An exposed tryptophan marks one side of the binding site on the target, an ASCH domain-containing protein from Cyanobacteriota. The site also takes in the target's N-terminal strand, a hydrophobic patch and a loop bearing adjacent lysines. Nothing here is measured: the structures and all effects on binding are computed.

Target sequence: MMALSLHQPWATLIAQGRKRFETRSWRTGHRGELLICAAKKRPSNVQLEFFGLSREDCPLGVAVATVDLVDCSPMTDELIRQQSDEELEAGNWRSGRYAWKLENVNLFR

Starting design, a 70-residue minibinder: MKFTKKDIFTIVKIANYLQDQYGSANNTVDMDGDILDVVVPVYRDGDEDDDDVVGFKEFTKNVDDVLALQ

A model of the two together, with the target as the first chain:
Amino acid sequence: MMALSLHQPWATLIAQGRKRFETRSWRTGHRGELLICAAKKRPSNVQLEFFGLSREDCPLGVAVATVDLVDCSPMTDELIRQQSDEELEAGNWRSGRYAWKLENVNLFR
Amino acid sequence: MKFTKKDIFTIVKIANYLQDQYGSANNTVDMDGDILDVVVPVYRDGDEDDDDVVGFKEFTKNVDDVLALQ
Repeated sequence: MMALSLHQPWATLIAQGRKRFETRSWRTGHRGELLICAAKKRPSNVQLEFFGLSREDCPLGVAVATVDLVDCSPMTDELIRQQSDEELEAGNWRSGRYAWKLENVNLFR
Repeated sequence: MKFTKKDIFTIVKIANYLQDQYGSANNTVDMDGDILDVVVPVYRDGDEDDDDVVGFKEFTKNVDDVLALQ
């Protein structure tokens, strides 16, 4: 069972299906189920305002969703150009990093 | 495939412990039975907000050993 811990608001954006790629400087061989855990650090007011989120939307120190990790691709200029503005703001997109593609979000209530 | 409530509770406790120990959220934990494989990114000057990863701490732990440290 694989888990990934993220700061908010990124964990919430994944749970809402708004962030479809996790951006990392390293690749993974993992595929399939991935538990998304929100870290304990509070998101900034600027981040919350930018994404239209409340602090209630962003629980801390808990599992928020499961996803399927379906692909891990290097970030090329072409891949970066294909992303929406929201996706670009929800990650760190630059050449030399890796995009972990996430699908099939299942929420915890 | 569904995670059990016990498995979710256990791995969340481990993830929170790792945040407390290493000061970073961006870790991955692979729990297979009672074996944990952990990857913790290391940031330049300990500053994860700059997202400047300079290395990794990778280690294998026993689930019960990590839980006992809480």

The binder's first strand pairs with target Met1, Ala3 and Ser5, while its first helix runs from target Phe108 toward Lys40. Its second and third strands meet the tryptophan, Trp26, and an acidic binder loop reaches target His7, Lys41 and Arg97. Each round mutates the reference, meaning the best binder so far, initially the starting design.

Round 1 introduces N16R, and the variant is predicted to be a worse binder than the reference. Binder Asn16, in the first helix, rests against target Lys40 and Gly61 and hydrogen-bonds to the Gly61 backbone. The variant has no reliable bound structure, but a long, positive arginine plausibly fits poorly in a short amide's place beside a lysine.

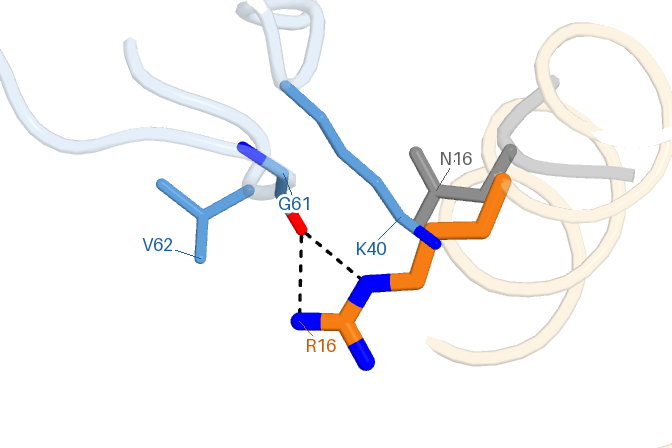
N16R beside target Lys40, Gly61 and Val62, with the old side chain gray, the new one orange and target residues blue. Only one of the repeated predictions is pictured each time, with dashes for its possible hydrogen bonds; a bond that most other predictions lack is treated as absent in the text.

In round 2, the variant carrying F3L, D7Y, M31E and E48I is computed to bind more weakly than the reference. Binder Phe3, Asp7 and Met31 originally converge on target Met1, with Phe3 also touching target Glu33, Leu35 and Thr66, while binder Glu48 hydrogen-bonds to target His7. The variant cannot be placed with confidence. Disturbed packing around target Met1 is one possible cause.

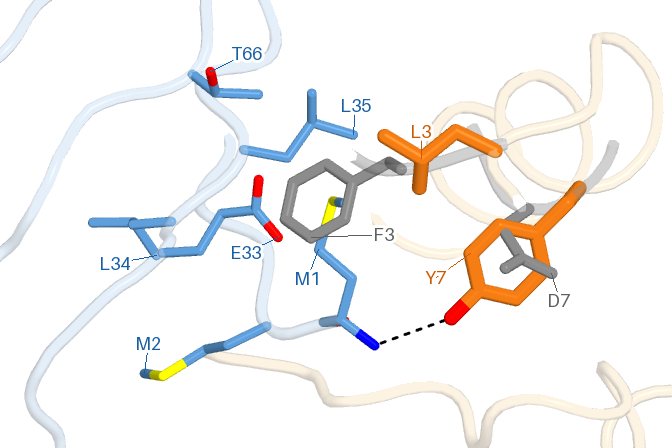
F3L and D7Y near target Met1, Glu33, Leu35 and Thr66.

Round 3 combines M1Q, A25N, M31D and L36E, and the prediction is a large setback. In the reference, the binder's loop residue Ala25 meets target Ser5 and His7, and binder Met31 pairs with the target Met1 backbone; binder Met1 and Leu36 make little or no contact. No dependable complex emerges. Putting acids in place of hydrophobic strand residues may destabilize the sheet, though no mutation is isolated.

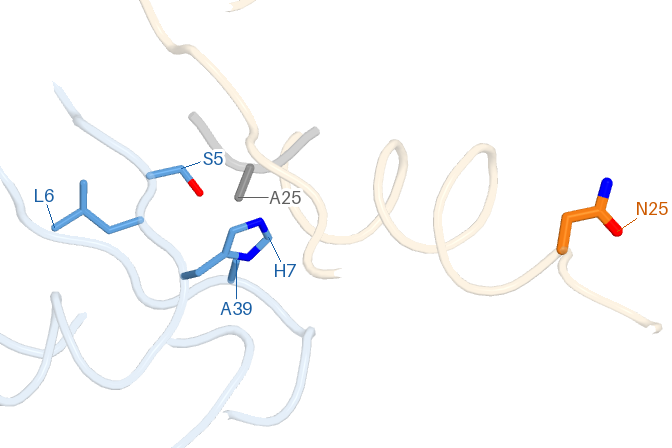
A25N near target Ser5, Leu6 and His7, with the variant laid onto the earlier design's pose.

Round 4 evaluates N26D, and the resulting binder is modelled as about as tight as the reference. Binder Asn26, at the start of the first strand, lies against target Arg24 and hydrogen-bonds to it through the backbone. Aspartate exchanges that bond for a salt bridge, and binder Asp52 gains another with target Arg94. The cost of stripping water from these charges may cancel their attraction. The mutation is not kept.

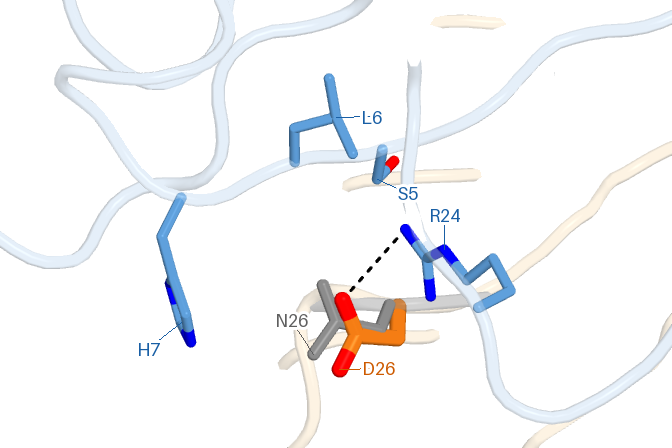
N26D with target Ser5, His7 and Arg24.

With E48Q, in round 5, the binder is a comparable predicted hit to the reference. Glutamine in the binder's acidic loop retains the hydrogen bond to target His7, though not the packing, and binder Met1 picks up target Phe108. The negative charge therefore appears dispensable here. The starting design remains the reference.

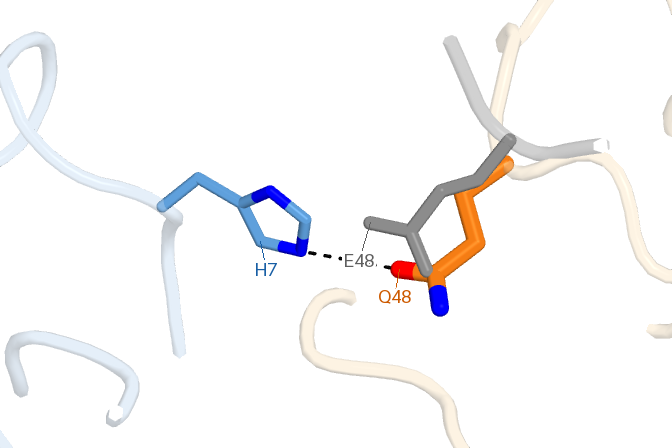
E48Q next to target His7.

Round 6 brings together K2R, N26M, N27L and M31F, giving a worse predicted binder than the reference. Binder Lys2 only grazes target Glu33, whereas the other three residues, all in the first strand, use their backbones to bond with target Arg24, Ser5 and Met1. Such bonds could survive new side chains in principle, and with the variant's placement uncertain, the contacts do not explain the decline.

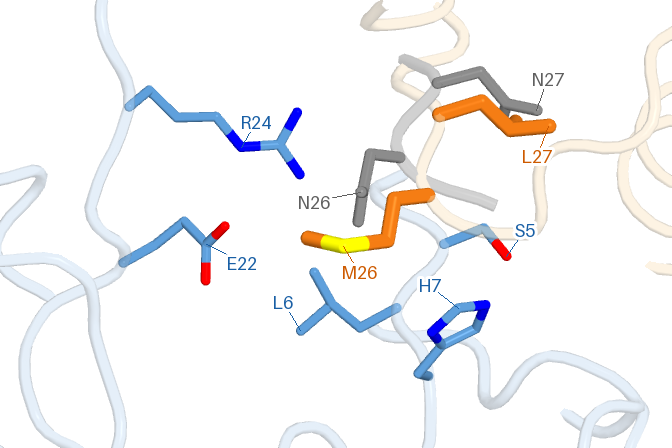
N26M and N27L near target Ser5, Glu22 and Arg24.

The Q19E variant of round 7 is predicted to be a stronger binder than the reference. Binder Gln19, in the first helix, touches target Ala39 and hydrogen-bonds to the Lys40 backbone. Glutamate keeps both interactions, settles against target Lys40 and also bonds to the Lys41 backbone. A carboxylate probably suits this loop because it can accept hydrogen bonds from successive backbone amides amid positive charge. Elsewhere, binder Ile8 gains target Leu35 and binder Ala25 gains target Leu6. Q19E is carried forward.

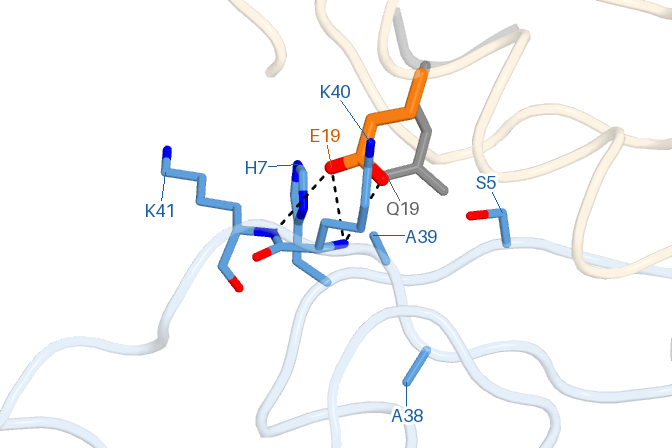
Q19E beside target Ala39, Lys40 and Lys41.

Round 8 applies A25N, N26Q, N27Y and T28L, which together are expected to be a setback. Along the binder's first strand, Gln26 spreads over target Leu6, His7 and Arg24, Tyr27 adds contact with target Ser5, and Leu28 reaches target Leu4 and Trp26. However, binder position 26 loses its hydrogen bonds to Ser5 and Arg24, binder Asn25 scarcely reaches His7, and binder Glu48 no longer bonds to it. The added packing apparently does not repay these losses.

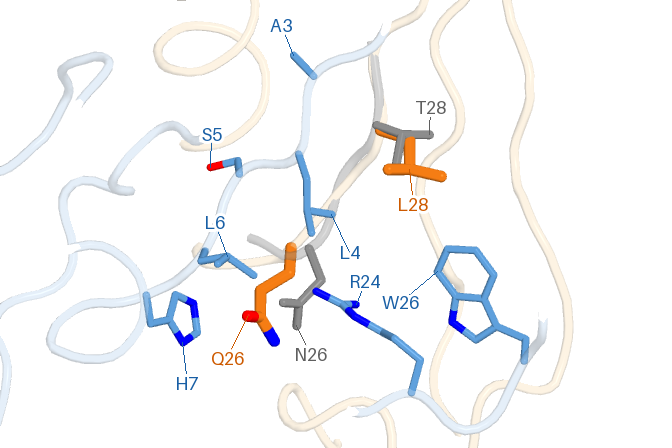
N26Q and T28L among target Leu4, Leu6, His7, Arg24 and Trp26.

In round 9, F56V leaves the modelled binder about as sticky toward the target as the reference. Valine in the binder's third strand still leans on target Trp26, as phenylalanine does, suggesting that this contact does not need an aromatic ring. Binder Asn26 meanwhile trades its side-chain contacts with target Arg24 for a backbone hydrogen bond. The reference keeps Phe56.

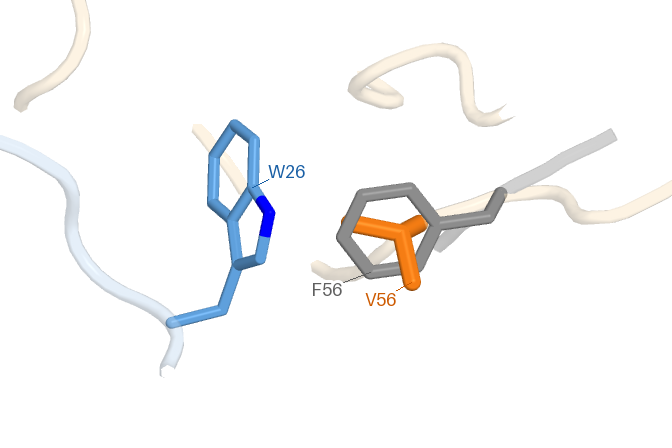
F56V next to target Trp26.

Round 10 tests V29G, and the result is predicted to bind far more loosely than the reference. Binder Val29 pairs with the backbone of target Ala3, and glycine preserves that pairing, so the contacts do not account for the loss. A likely reason is conformational: β-branched valine favors a strand and can support the binder's core, whereas glycine adds flexibility and leaves a gap.

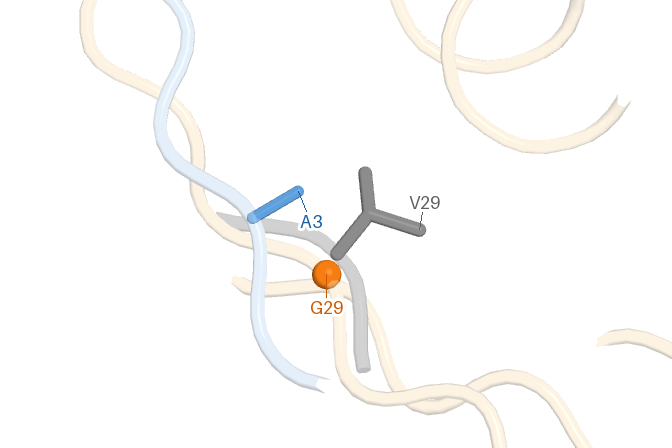
V29G opposite target Ala3.

With D20R, A25L, D30T and P41I, the round 11 binder is a far weaker computed hit than the reference. Binder Asp20, in the first helix, originally forms a salt bridge with target Lys40. Binder Ala25 contacts target Leu6 and His7, while binder Asp30 and Pro41 contact target Met2 and Trp26, respectively. The variant's binding mode is unresolved. Charge reversal beside Lys40 and crowding at position 25 are both plausible causes.

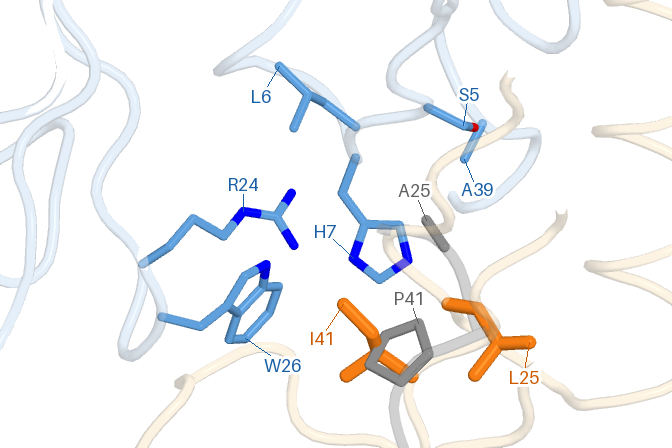
A25L and P41I near target Leu6, His7 and Trp26.

Round 12 makes F3H, I8R, N26F and F56V, and the variant is modelled as a worse binder than the reference. Binder His3 adds a hydrogen bond to target Glu33, and binder Val56 stays on target Trp26. Binder Phe26 covers target Leu6, His7, Trp10 and Arg24 but gives up the backbone pairing with Ser5. Binder Arg8 brings a charge against target Leu35 and Phe108, where isoleucine matches the hydrophobic surface. Either the lost pairing or that mismatch could contribute.

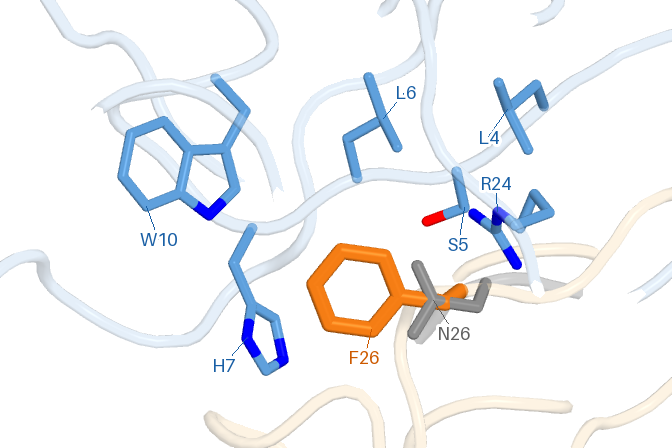
N26F among target Leu6, His7, Trp10 and Arg24.

In round 13, the variant with N16S, A25R, M31L and D51N is predicted to be far weaker than the reference. Binder Asp51 normally hydrogen-bonds to target Asn92 and forms a salt bridge with Arg97, a bridge that neutral asparagine cannot make. The other mutations alter residues facing target Gly61, His7 and Met1. With several regions changed and no trustworthy complex, their effects cannot be separated.

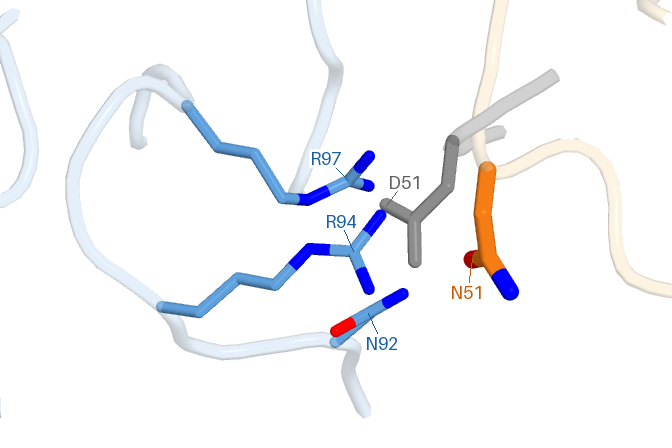
D51N near target Asn92, Arg94 and Arg97.

Round 14 joins I11M, N16Q, N26R and P41K, and the computed result is a large setback. The reference holds its helix residues Ile11 against target Met1 and Ala3, and Asn16 against target Lys40 and Gly61, while its Asn26 and Pro41 meet target Arg24 and Trp26. The variant finds no convincing position on the target. New positive charges near Arg24 may be repelled, although the helix mutations could matter as much.

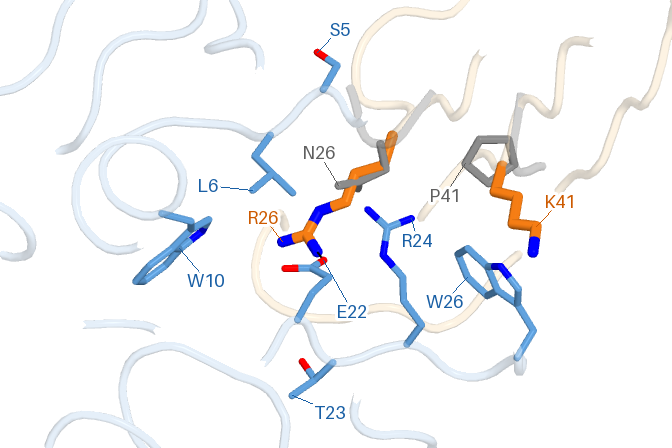
N26R and P41K near target Glu22, Arg24 and Trp26.

In round 15, P41L renders the binder less sticky toward the target in the prediction. Leucine in the binder's second strand still contacts target Trp26, as proline does. However, binder Asn26 swaps its side-chain hydrogen bond to target Arg24 for a backbone one, and binder Asp51 loses its salt bridge with target Arg97. Proline's rigidity may help position the acidic loop that follows. The Q19E design remains the reference.

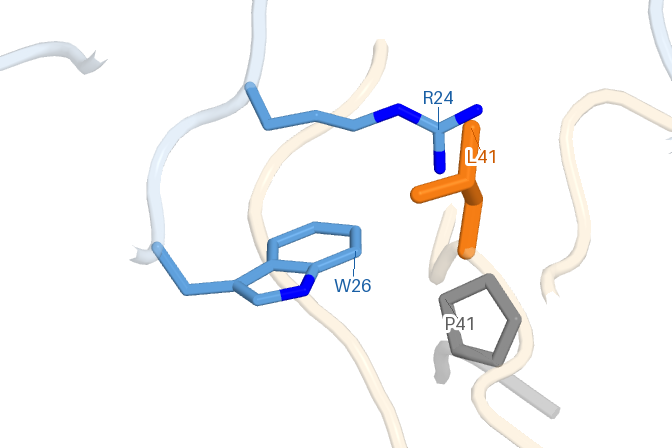
P41L beside target Arg24 and Trp26.

Round 16 evaluates Y22N, N27M, D32S and I35T, and the resulting binder is predicted to be far tighter than the reference. Binder positions 22 in the helix and 32 and 35 in the strands have no lasting target contact before or after, and Met27 keeps the backbone pairing with target Ser5. Elsewhere, binder Phe3, Asn26 and Met31 gain contacts with target Leu35, Arg24 and Met1, respectively, while binder Met1, Ile11 and Ala25 lose contacts with target Glu33, Met1 and Leu6. These shifts hardly explain so large a gain, which may reflect a better-organized binder fold. All four mutations are carried forward, with none individually credited.

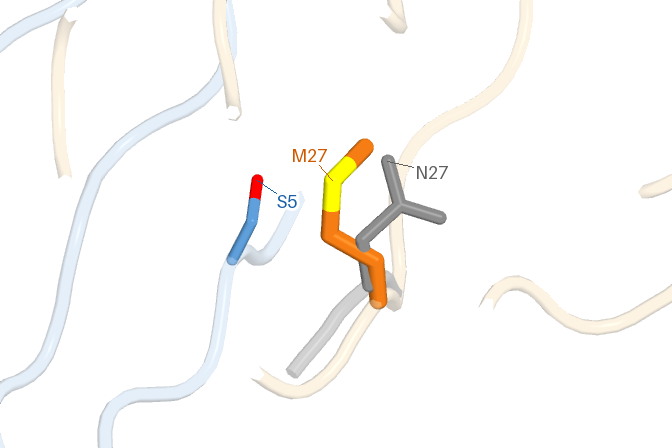
N27M opposite target Ser5.

With A15Q, N26D, D51Q and F56V, the round 17 binder is a far weaker predicted hit than the reference. In the binder helix, Ala15 only brushes target Ser5, whereas Gln15 presses on target Cys37. Binder Asp26 forms a salt bridge with target Arg24 but loses the Ser5 pairing and approaches negatively charged target Glu22. Binder Gln51 forfeits the bonds to target Asn92 and Arg97, and binder Val56 still meets target Trp26. Since N26D and F56V are each neutral on earlier references, suspicion falls on A15Q, D51Q or the combination.

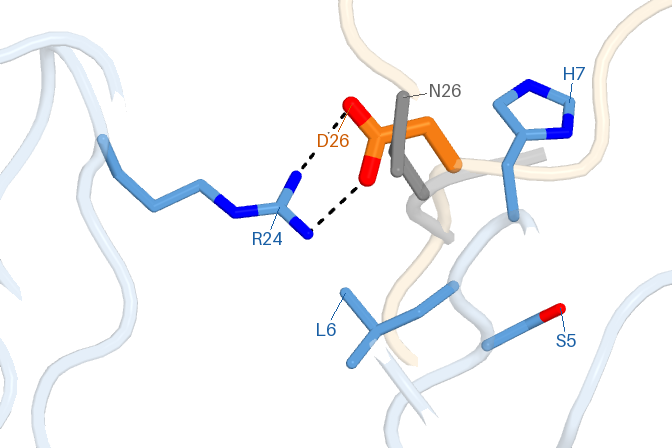
N26D near target Ser5, Leu6, His7 and Arg24.

The best design overall comes from round 16. It carries Q19E, Y22N, N27M, D32S and I35T, has a confidently modelled interface, and is predicted to bind far better than the starting design.

Final sequence: MKFTKKDIFTIVKIANYLEDQNGSANMTVDMSGDTLDVVVPVYRDGDEDDDDVVGFKEFTKNVDDVLALQ

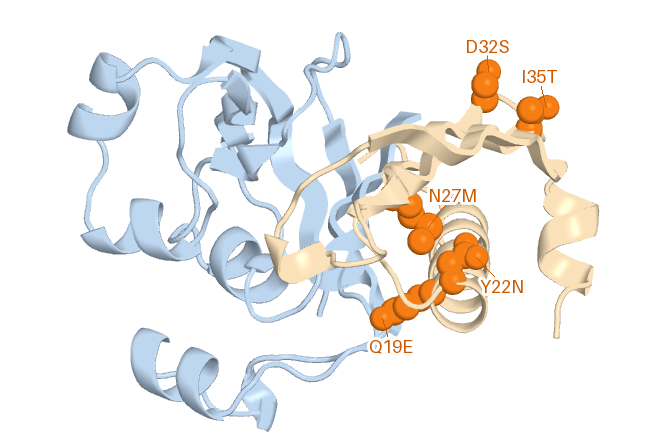
The whole final complex, with the target pale blue, the binder pale orange and side chains that differ from the start as orange spheres.

Against this target, the predictions favor a binder strand whose backbone pairs with target Ser5, Ala3 and Met1 through positions 26, 27, 29 and 31, with valine rather than glycine at 29. Alongside it, hydrophobic binder residues Phe3, Ile8, Ile11 and Val12 cover the patch around target Leu35, Val62, Ala63 and Phe108. At the target's lysine loop, the favored arrangement is a short amide at binder position 16 and acids at 19 and 20, with Glu19 the only improvement traced to a single mutation. Against target Trp26, proline is preferred to leucine at binder position 41, while position 56 accepts phenylalanine or valine. Binder positions 26 and 48 tolerate either an amide or an acid in the starting design.

The predictions argue against arginine at binder position 16 and against loosening the paired strand. Less directly, because the evidence comes from combined mutations, they favor keeping the binder's small Ala25, its Met31 and its Asp51 salt bridge to target Arg97. On the same evidence, they disfavor positive charge near target Lys40 or Arg24, charge on the hydrophobic patch, and bulky side chains that add contact at the expense of backbone pairing.